Client: How does a binder suit a site where aromatic and aliphatic side chains lie beside acidic loops, so that covering oily surface risks burying charge? The target is an SRPBCC domain-containing protein from Alphaproteobacteria.

Target: MTDIRKIENPFFVKVERDFDASVETVFDAWLDGKNVGNWLFATPDGIMKEVDVDPREGGRFIIGEQRGEEYARHVGRYHLIDKPKKIIFSYYYETGDEDELESNVVIEFKATEQGCSIILTHEMDDVYAEYEESAINGWTMIFDGLDAIL

Starting nanobody: QVQLVESGGGLVQAGDSLRLSCAASGRFLGNVYVGWFRQALGKEREFVAVIRWRRGRPYYTDSVKGRFTISRDNAKNTVYLQMNSLKPEDTAVYYCARWIDVRDPLFSDGPDKIYWGQGTQVTVSS

Backbone model:
């Protein structure tokens, strides 16, 4: 596990979701550079332009989507890849002027009778606390996208 | 919770200077903007100046460029507006404001929440 950025005053958002695919299939989808851009940080009307994933501890990812006139670029780093149990990555949203604050994402996977359950914990600076509902909705949309490709 | 307290307003003559202060409770990090808005009697609240807390250039409305300077003191959690060469047209209640500019689409349905101070009156007589 590589070092992750310590957030002095953390705020946490937790989202849980069940999937009908095996834990191995769901886990691997997060690291699959061929397909991850079809759902992670993807939006219905966006055109994915950059999907550059180095799926190892310390590896970087870049997911860049053209959304009309704006280019949405999520830049991250994997800190833990413990297959099939757990992934930790950090990421920031690149704005060109000053990037948004980096945050940490912990994803825990459990096998279930029907497939797999994810618990995702998004750790942010508490200046984002007013965005709790938005973060839940955003991850839910992303999980809907994941479900559609499984 | 974020609370903003303005001070430094008053009655001055055209050509004078004033320095407004905005002291904040809570933390300012990264993508937090702190700025000044003003509202003249019978008019809408208008943007005056803004600075990003961590890094970035200040931005000003055209009518105050070269006369007003926004600055910050991170150790005191305070933002200042230095107002030079004041004109009667600058008469208004000046409000400090704080917000986060969140562009990440993960938060696309988030609130556009601006925290406002109570305001401080600036009156410039001719």
């Amino acid at each position: 596990m590589t070092d992750i950025r310590k957030i002095e005053n953390p705020f946490f958002v937790k989202v849980e979701r069940d999937f009908d695919a095996s834990v191995e299939t769901v886990f691997d989808a997060w690291l699959d550079g061929k397909n991850v851009g079809n759902w992670l940080f993807a939006t219905p009307d966006g055109i994915m332009k950059e999907v550059d994933v180095d799926p190892r501890e310390g590896g970087r990812f870049i997911i860049g989507e053209q959304r009309g006139e704006e280019y949405a670029r999520h830049v991250g780093r994997y800190h833990l890849i413990d297959k099939p149990k757990k992934i930790i990555f950090s990421y920031y949203y690149e704005t060109g002027d000053e990037d948004e604050l980096e945050s940490n994402v912990v994803i825990e996977f459990k096998a279930t009778e029907q497939g797999c359950s994810i618990i995702l914990t998004h750790e942010m600076d508490d200046v984002y606390a007013e965005y709790e509902e938005s973060a839940i909705n955003g991850w839910t949309m992303i999980f809907d996208g994941l479900d559609a490709i499984l | 919770q974020v609370q903003l307290v303005e001070s430094g307003g008053g009655l001055v003559q055209a050509g004078d200077s004033l320095r407004l202060s905005c002291a904040a409770s809570g933390r300012f990090l990264g993508n937090v903007y702190v700025g000044w808005f003003r509202q003249a009697l019978g008019k809408e609240r208008e943007f005056v100046a803004v600075i990003r807390w961590r890094r970035g250039r200040p931005y000003y409305t055209d009518s105050v460029k070269g006369r007003f300077t926004i600055s910050r003191d991170n150790a005191k959690n305070t933002v200042y507006l230095q107002m030079n060469s004041l004109k009667p047209e600058d008469t208004a209640v000046y409000y400090c404001a704080r917000w986060i500019d969140v562009r990440d689409p993960l938060f696309s349905d988030g609130p556009d929440k601006i925290y406002w101070g109570q305001g401080t009156q600036v009156t410039v007589s001719s």

Consultant: All structures here are predicted, and every effect on binding comes from a model's rating of the interface, not from measurement. Numbering is sequential along each chain rather than by antibody convention, and mutations always belong to the binder.

Client: What does p.Arg98Val/p.Asp109Leu do in CDR3?

Consultant: It scores far below the starting parent sequence. Asp109 hydrogen-bonds to target Ser134 and Asn137, while Arg98 grazes target Val127 and Glu130. Leucine's side chain cannot make those bonds, which may contribute, but the variant has no reliable placement to inspect.

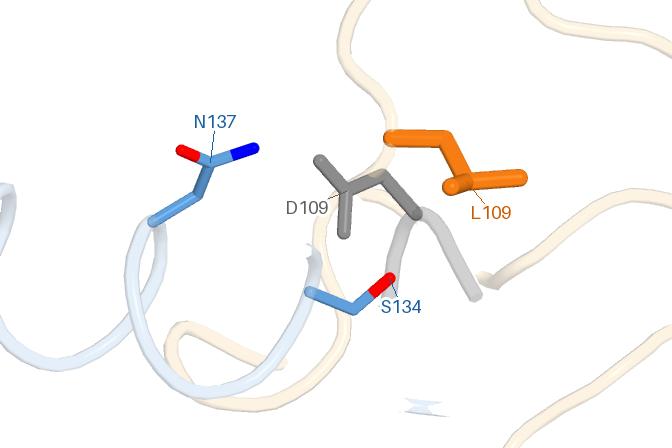
p.Asp109Leu near target Ser134 and Asn137, with the old side chain gray, the new orange and target residues blue. In every panel, a dashed line is a polar contact in that particular model; the description keeps to bonds found in a majority of the models.

Client: And p.Leu29Phe/p.Asn31Val/p.Val102Arg?

Consultant: Predicted binding is reduced, and the docking becomes uncertain. CDR1 residues Leu29 and Asn31 make only marginal contact, whereas Val102 rests against target Tyr128 and Tyr131. A long, charged arginine may fit that aromatic patch poorly.

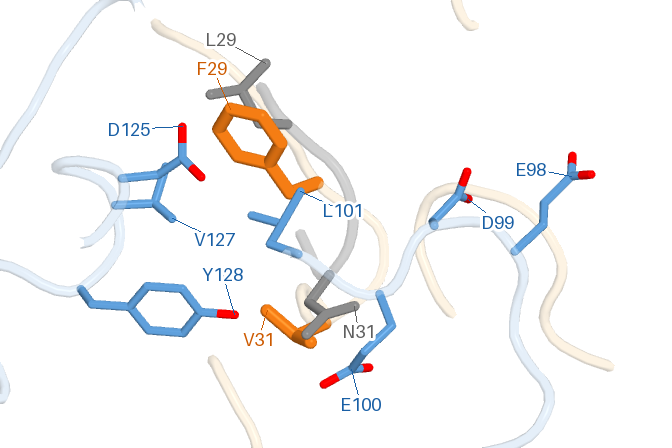
p.Leu29Phe/p.Asn31Val near target Glu100, Leu101, Val127 and Tyr128.

Client: How about p.Asp104Val/p.Pro111Leu?

Consultant: It ranks much lower, with no dependable pose. In CDR3, Asp104 hydrogen-bonds to His74 and Tyr91 on the target's strands, and Pro111 meets target Tyr131 through packing and a backbone bond. Losing either the carboxylate or proline's rigidity could be responsible.

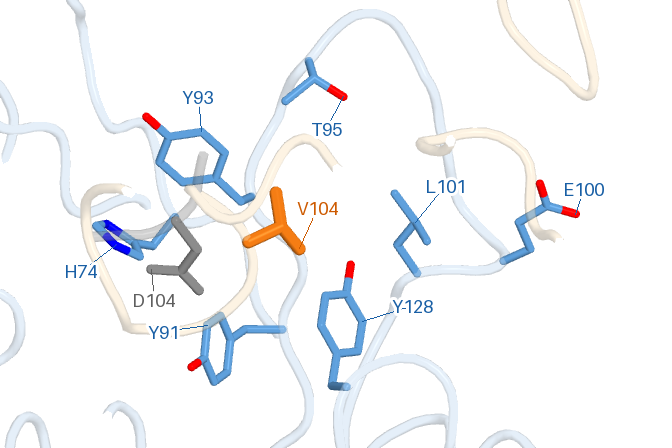
p.Asp104Val near target His74, Tyr91 and Tyr93.

Client: What comes of p.Arg98Lys/p.Asp101Leu?

Consultant: The modelled interaction gets weaker, and its geometry is unresolved. Both original residues scarcely reach the target, so contacts do not explain this; they may help shape CDR3.

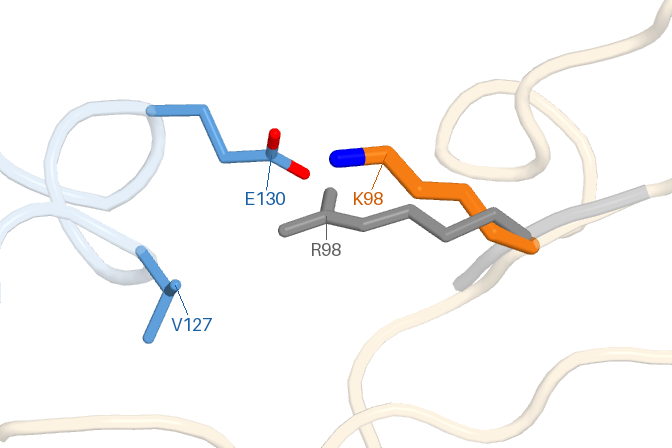
p.Arg98Lys laid onto the parent's pose, near target Val127 and Glu130.

Client: And p.Arg54Phe/p.Asp104Thr/p.Phe107Leu?

Consultant: This step is predicted to be very damaging and yields no trustworthy complex. Arg54 in CDR2 only brushes target Glu98, but Phe107 nestles among target Met124, Tyr131, Ser134 and Ala135. Its ring and the Asp104 carboxylate disappear together, so their effects cannot be separated.

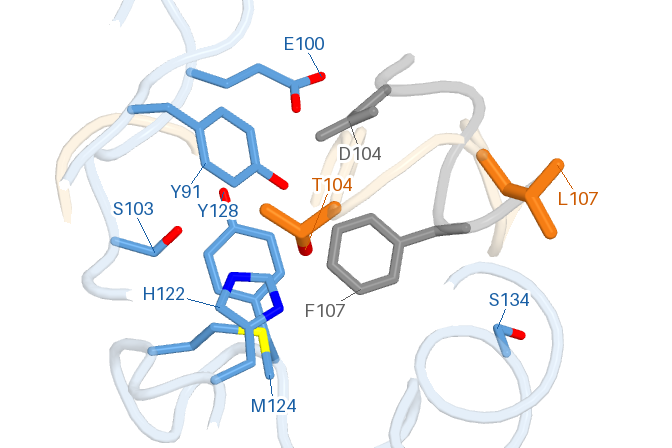
p.Asp104Thr/p.Phe107Leu laid onto the parent's pose, near target Tyr91, Met124 and Ser134.

Client: Where does p.Asp104Leu/p.Gly110Leu land?

Consultant: It scores below the parent sequence, without a settled pose. Leucine cannot reproduce the side-chain hydrogen bonds of Asp104, and it may be too bulky to replace Gly110, whose backbone bonds to target Ser134.

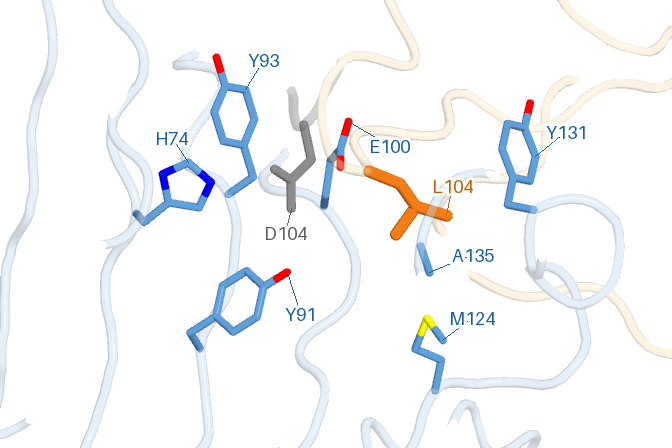
p.Asp104Leu laid onto the parent's pose, near target His74, Tyr91 and Tyr93.

Client: What about p.Asn31Pro/p.Arg55Ser?

Consultant: Predicted binding is improved, and this becomes the parent sequence. Pro31 lies against target Glu100, which asparagine hardly reaches. Ser55 keeps the backbone bond to target Glu98 without arginine's packing. Elsewhere, binder Arg54 gains a bond to the backbone of target Asp99, while binder Pro111 loses its own to target Tyr131. Proline may steady CDR1, though neither mutation is tested alone.

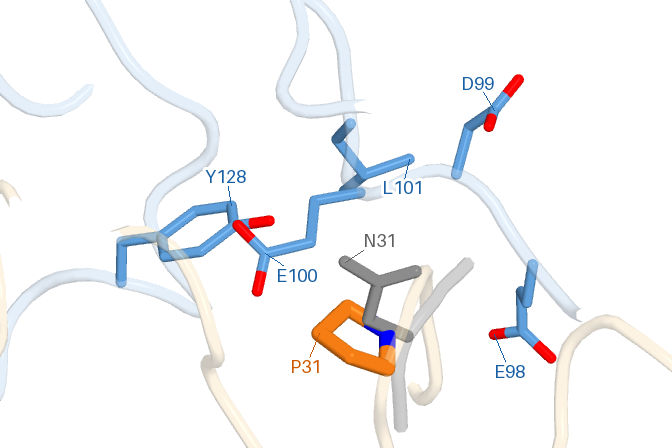
p.Asn31Pro near target Glu98, Asp99 and Glu100.

Client: And p.Pro31Gln/p.Val102Asp/p.Tyr115Trp?

Consultant: It ranks far lower and cannot be placed reliably. The step removes the new proline and replaces Tyr115, which hydrogen-bonds to target Glu130. It also puts a charge where Val102 meets the target's tyrosines, probably costly near so many acids.

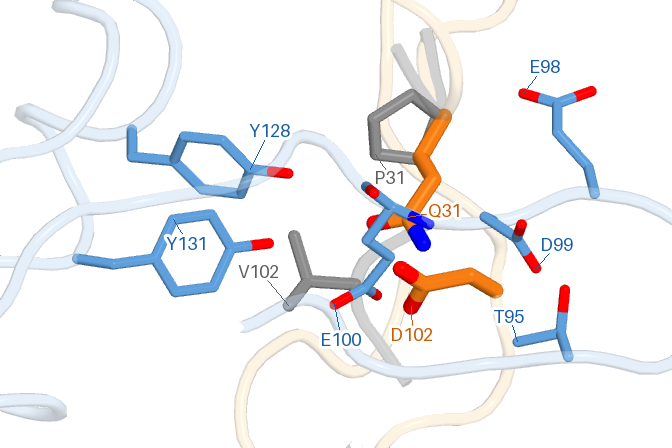
p.Pro31Gln/p.Val102Asp laid onto the parent's pose, near target Glu100, Tyr128 and Tyr131.

Client: How does p.Arg54Ser/p.Pro105Ser/p.Gly110Ala fare?

Consultant: It scores above the parent sequence, and all three mutations carry forward. Pro105 leans on target Arg67, Ala72 and Tyr93; Ser105 instead bonds to the backbone of target Phe41 and, through its own backbone, to target His74. Serine offers a hydroxyl and an amide hydrogen that proline lacks, which may suit this polar spot. Ala110 trades the bond to target Ser134 for packing against target Tyr131, and Ser54 touches target Asp99. No single mutation can take the credit.

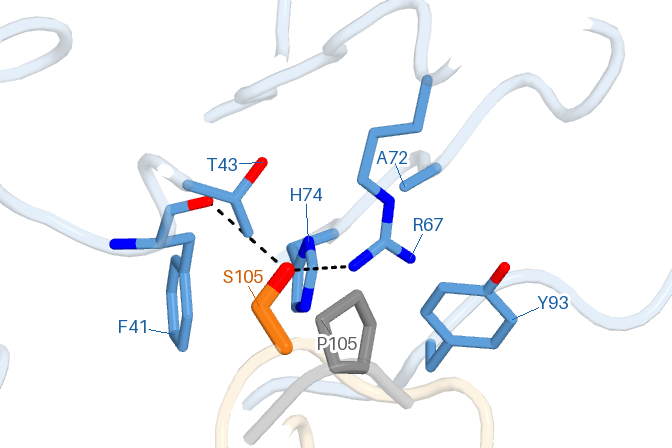
p.Pro105Ser near target Phe41, Arg67 and His74.

Client: What of p.Arg103Tyr/p.Asp104Gly/p.Asp109Ser?

Consultant: Predicted binding is sharply reduced, leaving no credible pose. Asp109 is now peripheral, but Arg103 forms a salt bridge with target Glu70, and Asp104 still bonds to target His74 and Tyr91. Removing those two charged groups is the likelier cause.

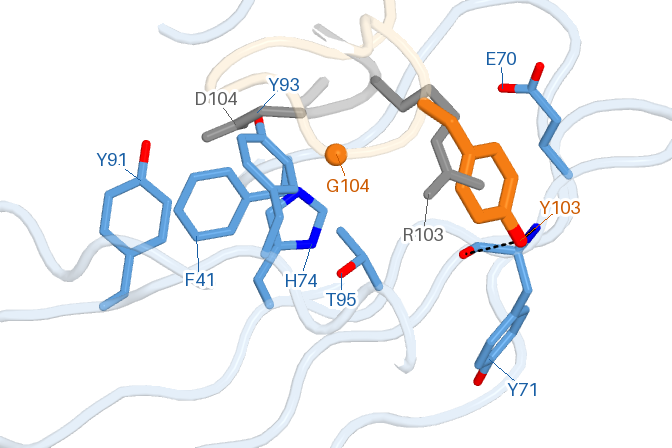
p.Arg103Tyr/p.Asp104Gly near target Glu70, His74 and Tyr91.

Client: And p.Pro31Leu/p.Arg52Ser/p.Lys113Arg?

Consultant: The modelled interaction gets much weaker. Leu31 keeps proline's contact with target Leu101, and Arg113 keeps lysine's with target Glu130 and Tyr131. Ser52, however, loses the salt bridges to target Asp97 and Asp99, and binder Arg57 also releases that Asp97. This suggests that CDR2 needs its grip on the acidic loop.

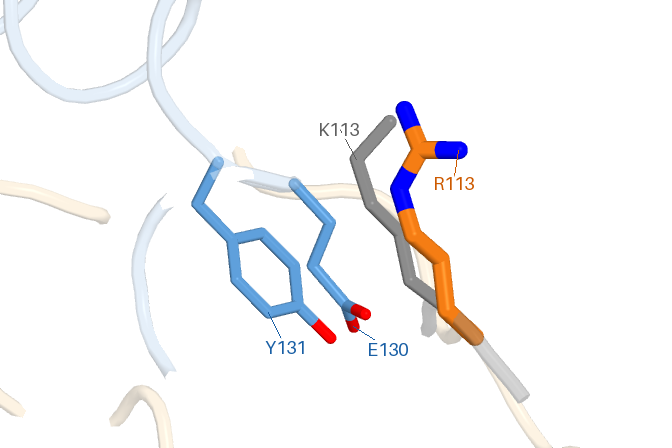
p.Lys113Arg near target Glu130 and Tyr131.

Client: What happens with p.Leu29Ala/p.Ser108Arg?

Consultant: The pair is predicted to be advantageous and joins the parent sequence. Arg108 lies against Met141 on a target helix, which serine only skims, so length may matter more than charge. Position 29 shifts from target Leu101 to Val127, and binder Arg27 gains a salt bridge to target Asp125. Either mutation could supply the gain.

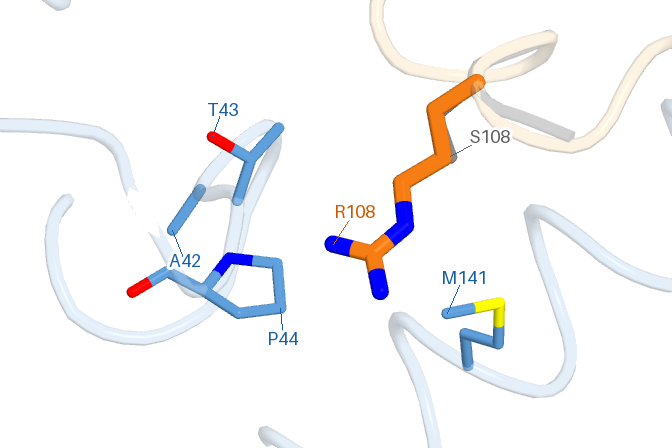
p.Ser108Arg near target Pro44 and Met141.

Client: How about p.Arg52Tyr/p.Ser54Arg/p.Leu106Phe?

Consultant: It scores far below the parent sequence. Tyr52 touches target Glu98 but forfeits the aspartate salt bridges, although Arg54 bonds to the backbone of target Asp99. Leu106 sits against target Ala135, Gly138 and Trp139, whereas phenylalanine meets Gly138 and Ile142. Lost charge pairing and an oversized ring are both plausible causes.

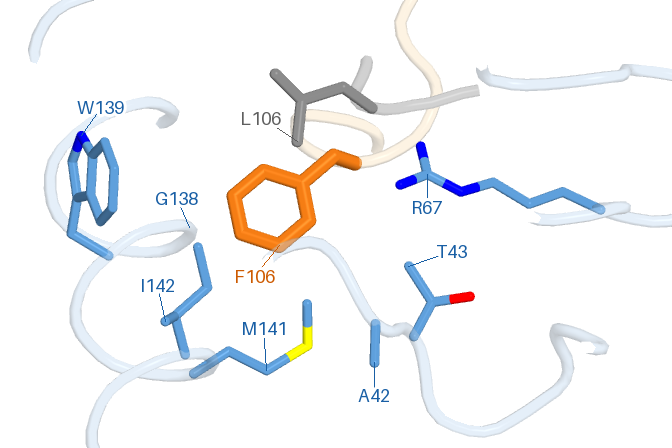
p.Leu106Phe, with the old binder laid onto the new pose, near target Gly138, Trp139 and Ile142.

Client: And p.Gly30Ala/p.Ser54Gly?

Consultant: It ranks lower. Ala30 makes closer contact with target Asp99 and Leu101, but Gly54 nearly lets go of that aspartate, and binder Ile100 leaves target Glu130. Glycine may loosen CDR2, or the added methyl may displace CDR1.

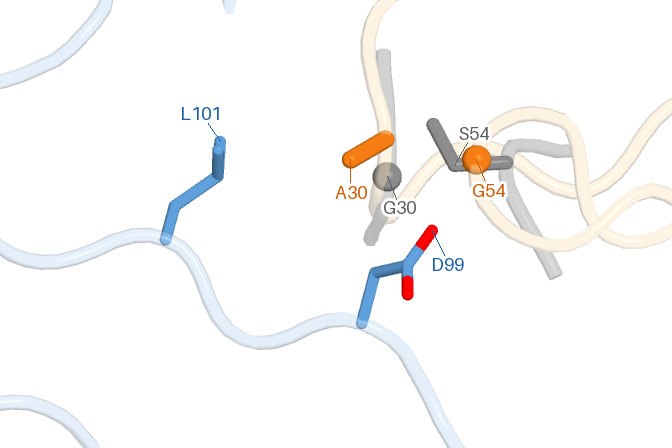
p.Gly30Ala/p.Ser54Gly near target Asp99 and Leu101.

Client: What does p.Arg52Ser/p.Leu106His do?

Consultant: It is predicted to be strongly damaging. Ser52 has no lasting target contact. His106 gains a hydrogen bond to target Tyr91, but brings a polar ring into largely hydrophobic surroundings. Every step replacing Arg52 falls steeply, which implicates its salt bridges, although other mutations always accompany it.

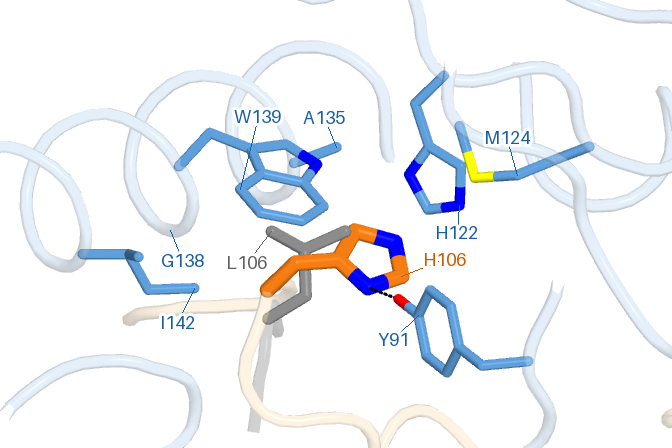
p.Leu106His near target Tyr91, Met124 and Trp139.

Client: And p.Ser55Gly/p.Val102Leu?

Consultant: Predicted binding is essentially unchanged, so the parent sequence stays. Position 55 remains at the fringe, and Leu102 covers target Tyr131 as valine does. Unlike the charged replacements, leucine preserves the hydrophobic character, which may be why it is tolerated.

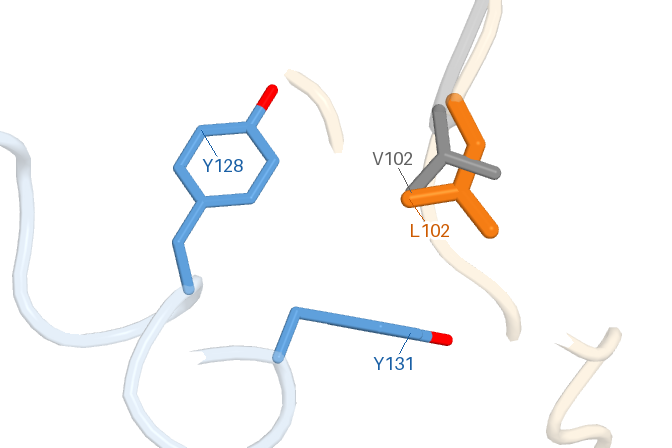
p.Val102Leu near target Tyr128 and Tyr131.

Client: Which design ranks highest overall?

Consultant: The one carrying p.Leu29Ala/p.Asn31Pro/p.Arg54Ser/p.Arg55Ser/p.Pro105Ser/p.Ser108Arg/p.Gly110Ala. It scores far above the start, with a confidently predicted interface.

Final sequence: QVQLVESGGGLVQAGDSLRLSCAASGRFAGPVYVGWFRQALGKEREFVAVIRWSSGRPYYTDSVKGRFTISRDNAKNTVYLQMNSLKPEDTAVYYCARWIDVRDSLFRDAPDKIYWGQGTQVTVSS

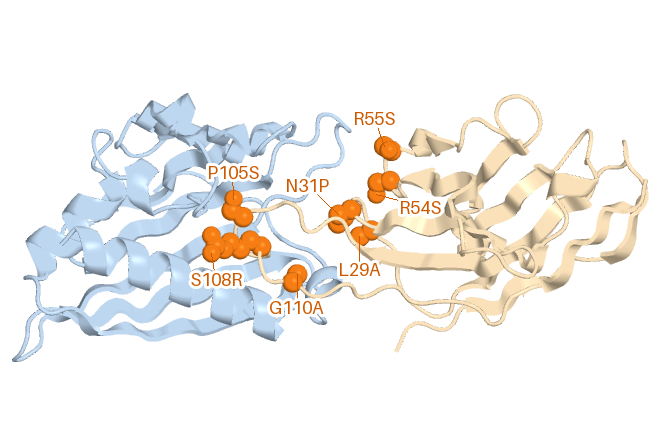
The final complex, with the target pale blue, the binder pale orange and mutated side chains as orange spheres.

Client: So what does this target want from a binder?

Consultant: The predictions favor a CDR3 that combines hydrophobic packing with hydrogen bonds. Binder Ile100, Val102, Phe107 and Ala110 gather around target Tyr131, binder Leu106 meets target Trp139, and the long Arg108 reaches target Met141. Binder Asp104 and Ser105 provide short polar groups for target His74, Tyr91 and the Phe41 backbone.

Around that core, they favor arginines facing acids: binder Arg52 and Arg57 at the target's Asp97 loop, Arg27 at target Asp125 and Asp126, and Arg98 at target Glu130. Compact residues suit binder positions 29, 31 and 54.

Since mutations always come in groups, the cautions are inferences: avoid replacing Arg52 or Asp104, putting charge at 102, placing a ring at 106 or removing the ring at 107.